Minibinder variants against Protein C10

The binder covers a methionine-rich surface on Protein C10 from Pycnococcus provasolii. Several helices supply most of its nonpolar side chains, while neighboring loops add a proline-rich stretch and acidic residues. The binder has 82 residues and meets this surface mainly through its first two helices.

Target sequence: MASAFPAAPGGLAPPPMPTLTKENALSALKEVNEVCNANAQKLETAKAMSMGADGKPDVMKVMMVGMPIALDLAKDILAKYGFPADQGGLLAFFAACKAHDTDDEIKELAKNMRDAFLPPEVAAMLTMMMGGMGGAPTMP

Starting binder: SKNYSEEEKEKAREFIKELFRAARRFLRHMREGKLSKGERKKHIELVKKLIMFIRMPEKHLDNTEEIEKEIKEIEKELKEVE

Backbone model:
Amino acid sequence: MASAFPAAPGGLAPPPMPTLTKENALSALKEVNEVCNANAQKLETAKAMSMGADGKPDVMKVMMVGMPIALDLAKDILAKYGFPADQGGLLAFFAACKAHDTDDEIKELAKNMRDAFLPPEVAAMLTMMMGGMGGAPTMP
Amino acid sequence: SKNYSEEEKEKAREFIKELFRAARRFLRHMREGKLSKGERKKHIELVKKLIMFIRMPEKHLDNTEEIEKEIKEIEKELKEVE
Repeated sequence: MASAFPAAPGGLAPPPMPTLTKENALSALKEVNEVCNANAQKLETAKAMSMGADGKPDVMKVMMVGMPIALDLAKDILAKYGFPADQGGLLAFFAACKAHDTDDEIKELAKNMRDAFLPPEVAAMLTMMMGGMGGAPTMP
Repeated sequence: SKNYSEEEKEKAREFIKELFRAARRFLRHMREGKLSKGERKKHIELVKKLIMFIRMPEKHLDNTEEIEKEIKEIEKELKEVE
């Protein structure tokens, strides 16, 4: 479904950093998980290409192969939910979903998404790095 | 012992450029937007995390003077909005 989304204008006042309500985080994560499932072989190949010769993930290759493929698969969903369709937007989306980790279904879907896009060790590291931005948007 | 091809290095540079664009977008939000205290804190933290992500592939690249210059500019701008 191609539609003109309410992209934040680059004009007079920039929009605030995108966030997600609990309902939109759940909806967006279900959409992303459907895309991941539909592209499971492509994603497994991308993760294999992101491994180093020692059998451990190679961060350079994750950034060169894994993250671009993740973005390509998620970009329309990012835009639908008000996130820039670029790597920064994808990372902001991960953080917005992590803010709802108290909801078990959202936590599980977000974990499935990260594990689909990234080798487990990198997914865990990214989740930990995003933890500094975690918590509900209304936290003091 | 990290032997990356020139194509791999160029893709990493493109990834870094995307992160710089995102960092500058968030800096603009902080300067020009009407952000709550919590939103401002999240923007600051995200920009700091984007810099960390830029430095990971940078370790494996040649001719990083422009990357380092842009990082320092972003860090300076970040301090000005903090």

All structures and binding outcomes here are computed, and none has been checked by experiment. Each variant makes its changes in the parent, the best binder design so far.

1. Lys49Ile with Leu50Arg gives a poorer predicted binder. In the parent's helix 2, Lys49 hydrogen-bonds to the backbone of target Met129 and lies against Met130, while Leu50 grazes target Leu91. The variant has no reliable pose. A charge beside Leu91 may be costly, but the two changes cannot be separated.

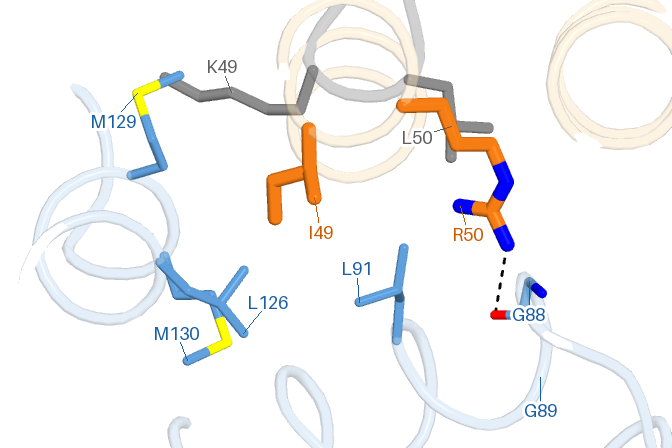
Lys49Ile and Leu50Arg near target Leu91, Met129 and Met130, with old side chains gray, new ones orange and target residues blue. Here and below, any dashes link polar atoms that lie close in one sampled model; the text counts only contacts that most of the models share.

2. With Phe15Leu and Glu32Ile, predicted affinity falls. Both sit in helix 1, where the parent's Phe15 rests on target Met63, Met67 and Gln87, and its Glu32 on target Pro14. Leucine may be too small to replace the ring, though the variant's placement is too uncertain to show this.

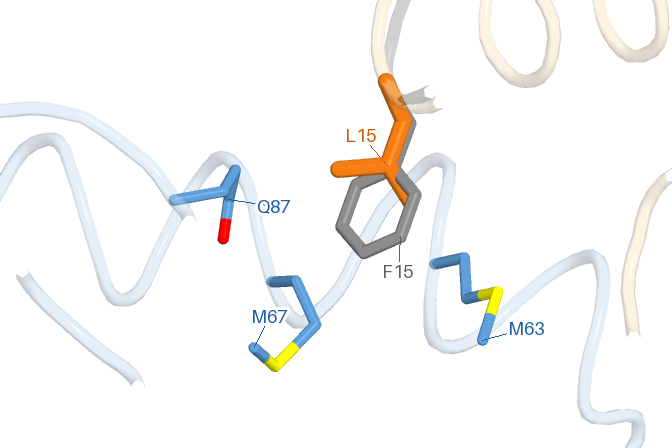
Phe15Leu laid onto the parent's pose, with target Met63, Met67 and Gln87.

3. The pair Arg25Lys and Leu35Met is computed to be unfavorable. Arg25 in helix 1 meets target Pro84 and forms a salt bridge with Asp86; binder loop residue Leu35 has no steady partner. Lysine keeps the charge, so arginine's reach or shape may matter, but no dependable pose emerges.

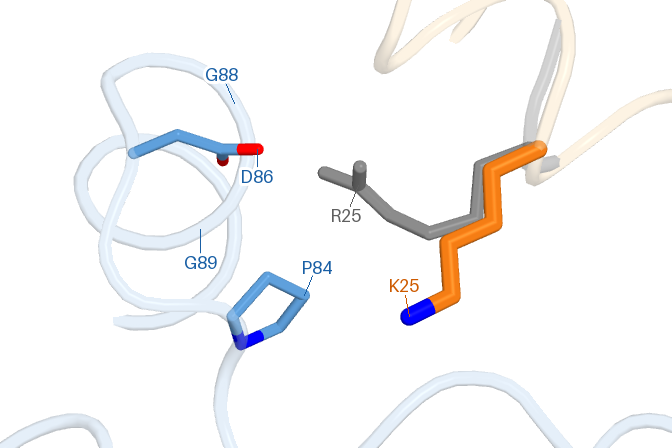
Arg25Lys laid onto the parent's pose, with target Pro84 and Asp86.

4. Tyr4Asp and Leu19Ala bring a predicted loss. The parent's loop residue Tyr4 hydrogen-bonds to target Asp58 and leans on Met60, while Leu19 in helix 1 contacts target Gln87. The new contacts are unresolved, but aspartate would plausibly repel Asp58.

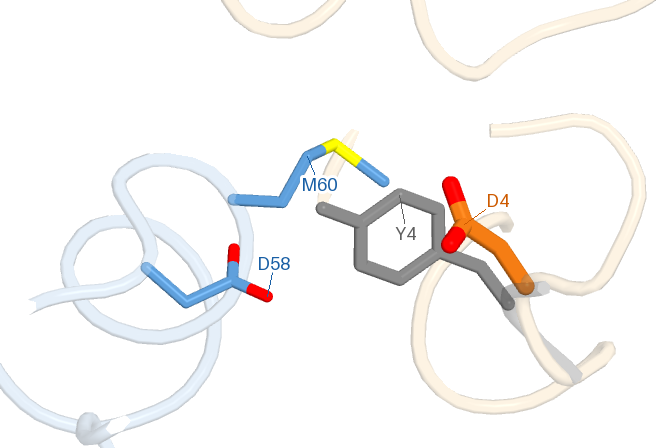
Tyr4Asp laid onto the parent's pose, with target Asp58 and Met60.

5. The Glu8Ala, Leu61Phe variant is expected to be a weaker binder. Glu8 in helix 1 lies against target Met64, and binder loop residue Leu61 brushes target Met60. Lost packing or added bulk could be responsible, but the variant cannot be placed reliably. The starting design remains the parent.

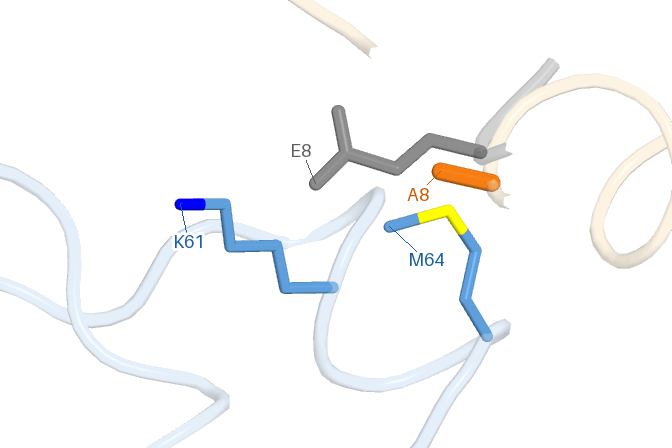
Glu8Ala laid onto the parent's pose, with target Lys61 and Met64.

6. His29Ile with Met56Leu makes a better predicted binder. In helix 1, position 29 trades packing and a backbone hydrogen bond at target Pro15 for packing against Pro14 and Pro16. In helix 2, Leu56 keeps methionine's contacts with target Val59, Met63 and Met125. A nonpolar side chain probably suits the proline rings, though either change could contribute. Both carry forward.

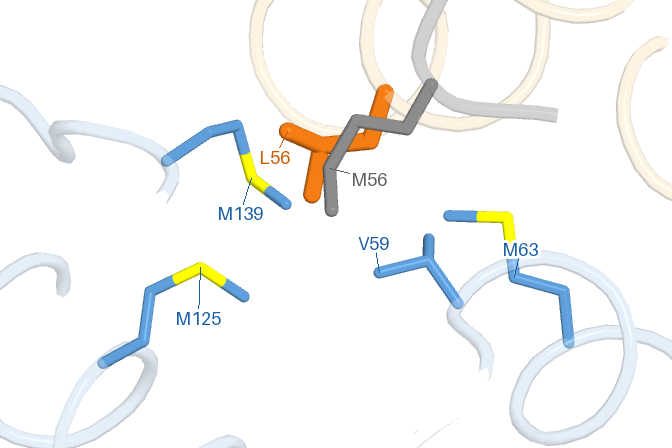
Met56Leu beside target Val59, Met63 and Met125.

7. With Leu19Asn and Lys49Asp, predicted affinity rises sharply. Asn19 only grazes target Gln87, where leucine packed. Asp49 keeps target Met130 but gives up Met129, hydrogen bond included. Elsewhere, binder Tyr4 gains target Lys61; binder Ala12 and Phe15 leave target Met60 and Met67, respectively, for Met64, which binder Glu8 releases. These contacts do not readily explain so large a gain. The variant becomes the parent.

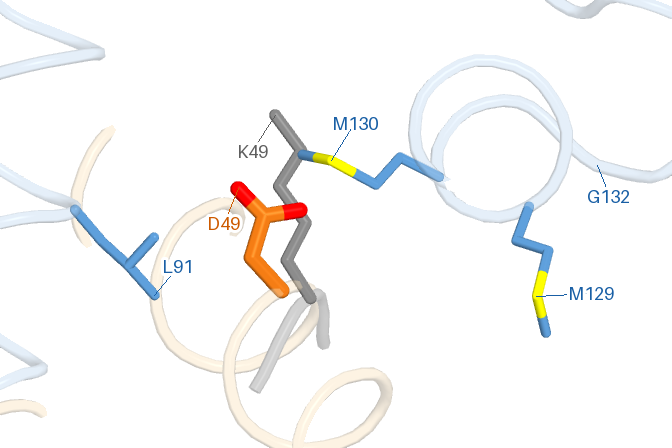
Lys49Asp beside target Leu91, Met129 and Met130.

8. Lys9Leu and Glu45Asp leave predicted affinity about level. Position 9 in helix 1 skims target Met60 with either side chain. In helix 2, Asp45 just reaches target Gly131 and Gly132, where glutamate had no steady contact, and binder Ala12 regains target Met60. Both changed sites seem peripheral, and the parent stays.

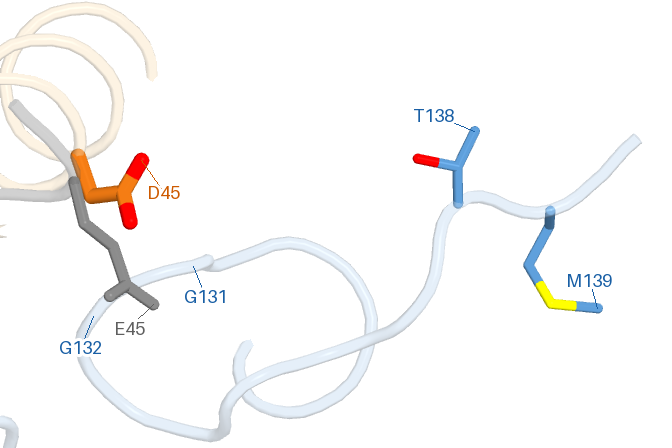
Glu45Asp near target Gly131 and Gly132.

9. Asn19Thr and Ile29Trp produce a large predicted loss. Threonine, like asparagine, hardly meets target Gln87. Ile29 lies along target Pro14, Pro15 and Pro16, whereas tryptophan leaves Pro16 and reaches Pro84. Binder Leu56 gains target Val59, but binder Arg28 loses target Pro14, and binder Asp49 and Met52 lose target Met130. The bulky ring may shift how the helices sit.

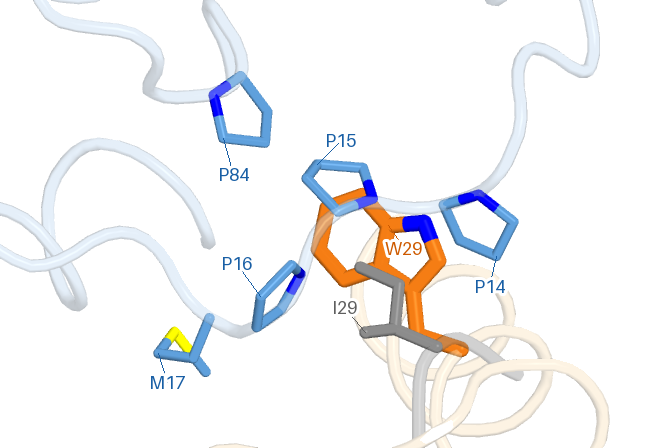
Ile29Trp with target Pro14, Pro15, Pro16 and Pro84.

10. Phe15Leu with Arg55Lys is expected to give a much weaker binder. Leu15 keeps target Met63 but misses Met64 and Gln87, while position 55 in helix 2 has no steady contact either way. Binder Ile29 also loses target Pro15, and binder Met52 loses target Met130. Together with variant 2, this suggests that the ring matters, although Phe15Leu is not isolated in either.

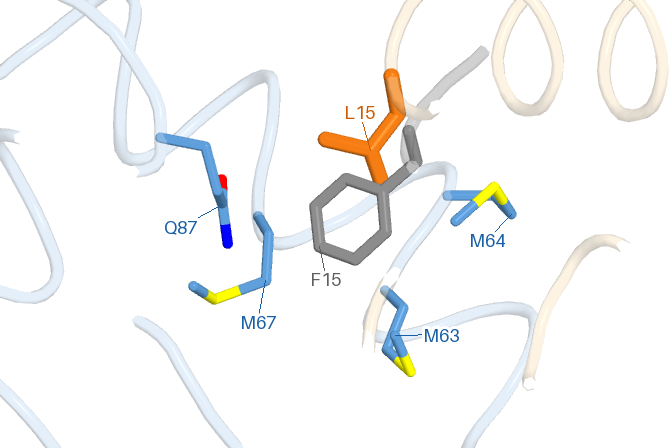
Phe15Leu with target Met63, Met64, Met67 and Gln87.

11. After Tyr4Trp and Lys42Ser, predicted affinity falls steeply. Trp4 retains target Met60 but loses Lys61 and Asp58, including the hydrogen bond. Position 42 in helix 2 swaps a faint contact with target Thr19 for one with Ala95, and binder Pro57 moves from target Met63 to Met60. The missing tyrosine contacts seem the likelier cause.

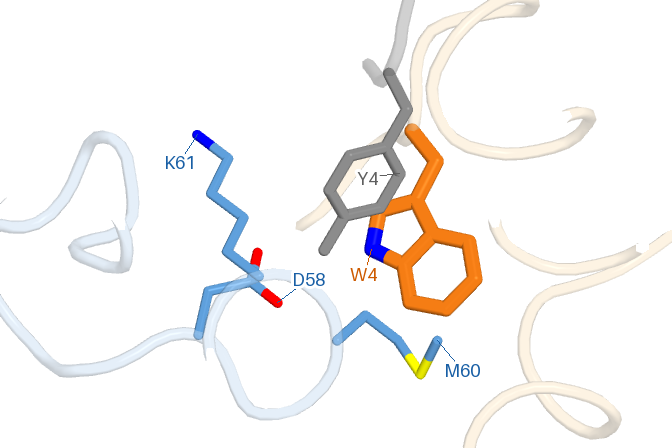
Tyr4Trp with target Asp58, Met60 and Lys61.

12. Ile29Asp plus Pro57Leu is computed to be strongly unfavorable. Asp29 only skims target Pro15, Pro16 and Met17, giving up isoleucine's close packing. Leu57 in helix 2 adds target Met60 and Met64 to proline's Met63 contact, but binder Phe15 loses Met63. Binder Arg28 and His43 lose target Pro14 and Pro16, respectively. Binder Glu18 gains a hydrogen bond to the backbone of target Gln87 but nears the like charge of Asp86. Both a charge against the prolines and crowding by leucine are plausible costs.

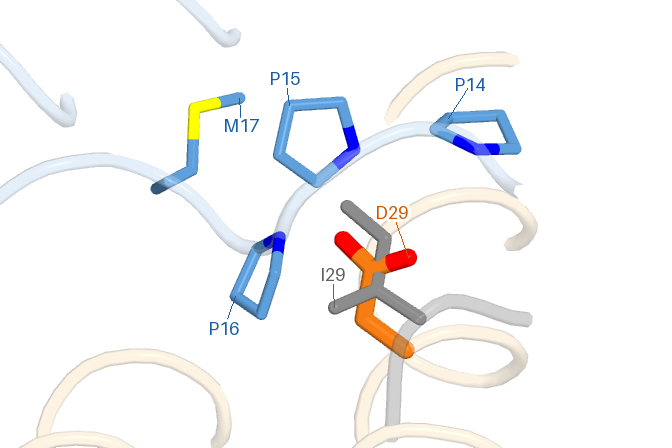
Ile29Asp with target Pro14, Pro15, Pro16 and Met17.

13. Tyr4Phe and Leu61Glu yield a far poorer predicted binder. Lacking the hydroxyl, Phe4 makes no hydrogen bond to target Asp58, leaves Lys61, and rests on Met60 and Met64. Glu61 loses leucine's light touch on target Met60, and binder Leu56 and Pro57 come off target Met63. All three replacements of Tyr4 accompany predicted losses, which points to its hydrogen bond, though each has a companion change.

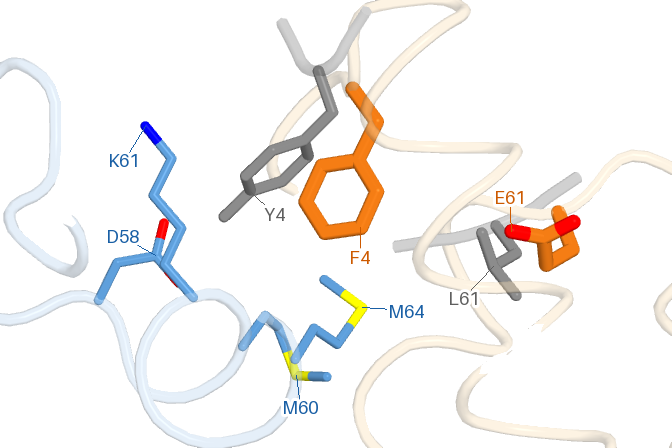
Tyr4Phe and Leu61Glu with target Asp58, Met60, Lys61 and Met64.

14. With Lys9Phe and Gly33Ala, predicted affinity is essentially unchanged. Phe9 settles against target Met60, which lysine only brushed, and binder loop residue Ala33 grazes target Pro14 as well as Ala13. Binder Ala12 gains target Met60 and binder Leu56 gains target Val59, but Leu56 and Pro57 lose target Met63. These shifts may cancel, and neither change is kept.

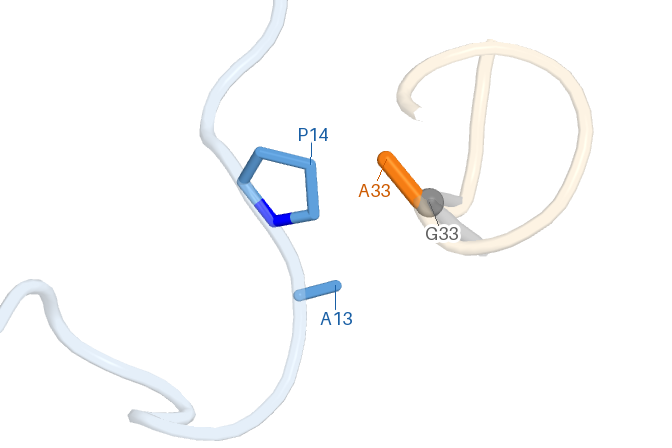
Gly33Ala near target Ala13 and Pro14.

15. Met30Leu and Leu50Ala bring a predicted gain. Position 30 in helix 1 has no steady target contact before or after, and Ala50 scarcely reaches target Leu91, where leucine packed. Binder Asn19 now hydrogen-bonds to target Gln87, binder Glu8 regains target Met64, and binder Phe15 moves from target Met64 to Met67. Binder Leu56 loses target Met63. A smaller side chain may let the helices settle differently, but neither change is isolated. Both carry forward.

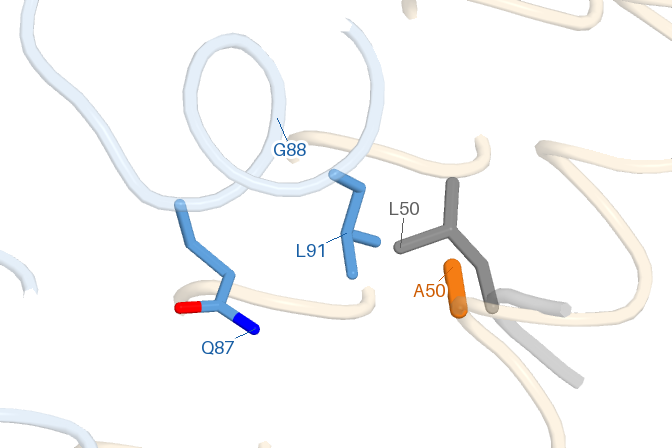
Leu50Ala with target Gln87, Gly88 and Leu91.

16. The Leu35Phe, Leu46Phe variant is expected to be a far weaker binder. In the parent, Leu35 rests on target Pro16, and Leu46 in helix 2 fits against target Leu91 and Ala92. The larger rings may not fit, though there is no trustworthy pose to confirm it.

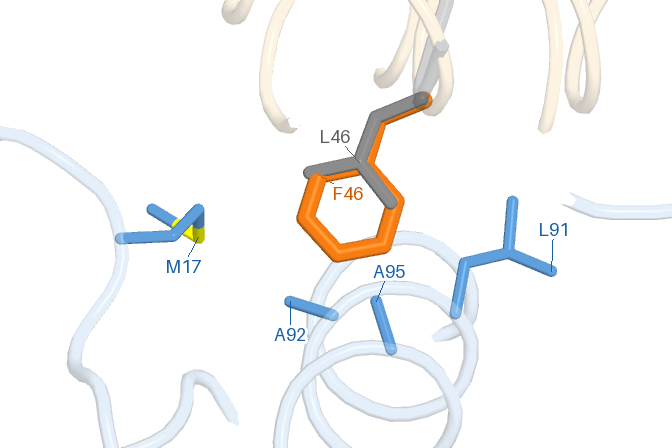
Leu46Phe laid onto the parent's pose, with target Met17, Leu91, Ala92 and Ala95.

The best design is variant 15, a far better predicted binder than the start, with a confidently modelled interface. It carries Leu19Asn, His29Ile, Met30Leu, Lys49Asp, Leu50Ala and Met56Leu.

Final binder: SKNYSEEEKEKAREFIKENFRAARRFLRILREGKLSKGERKKHIELVKDAIMFIRLPEKHLDNTEEIEKEIKEIEKELKEVE

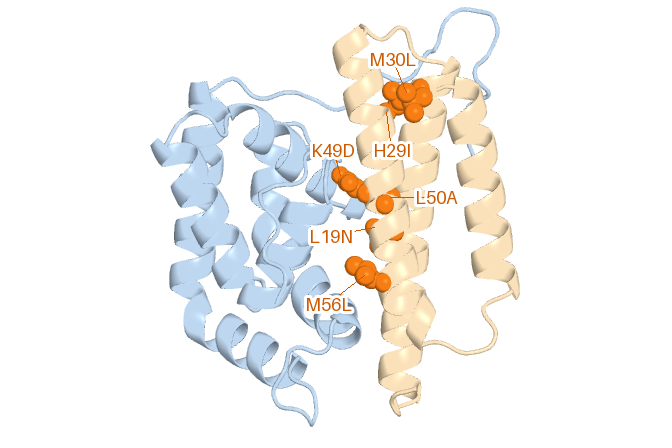
The whole final complex, with the target pale blue, the binder pale orange and side chains that differ from the start as orange spheres.

For this target, the predictions favor nonpolar side chains sized to their sites, though paired changes make each preference an inference. On the binder, that means an aromatic ring at 15 against target Met63 and Met67, isoleucine at 29 along target Pro14 to Met17, and leucines at 35 and 46 against target Pro16 and Leu91, respectively. Binder Met52, Phe53 and Leu56 cover the patch around target Met125, Leu126, Met129 and Met130, although positions 52 and 53 are never varied.

The favored polar contacts are binder Tyr4 with target Asp58, binder Arg25 with target Asp86, and binder Asn19 with target Gln87. In helix 2, the short side chains Asp49 and Ala50 both accompany predicted gains. The predictions argue against replacing binder Tyr4, shrinking Phe15, putting tryptophan or aspartate at 29, or enlarging both Leu35 and Leu46 to phenylalanine. Changes at the binder's peripheral positions 9, 33 and 45 offer no predicted benefit.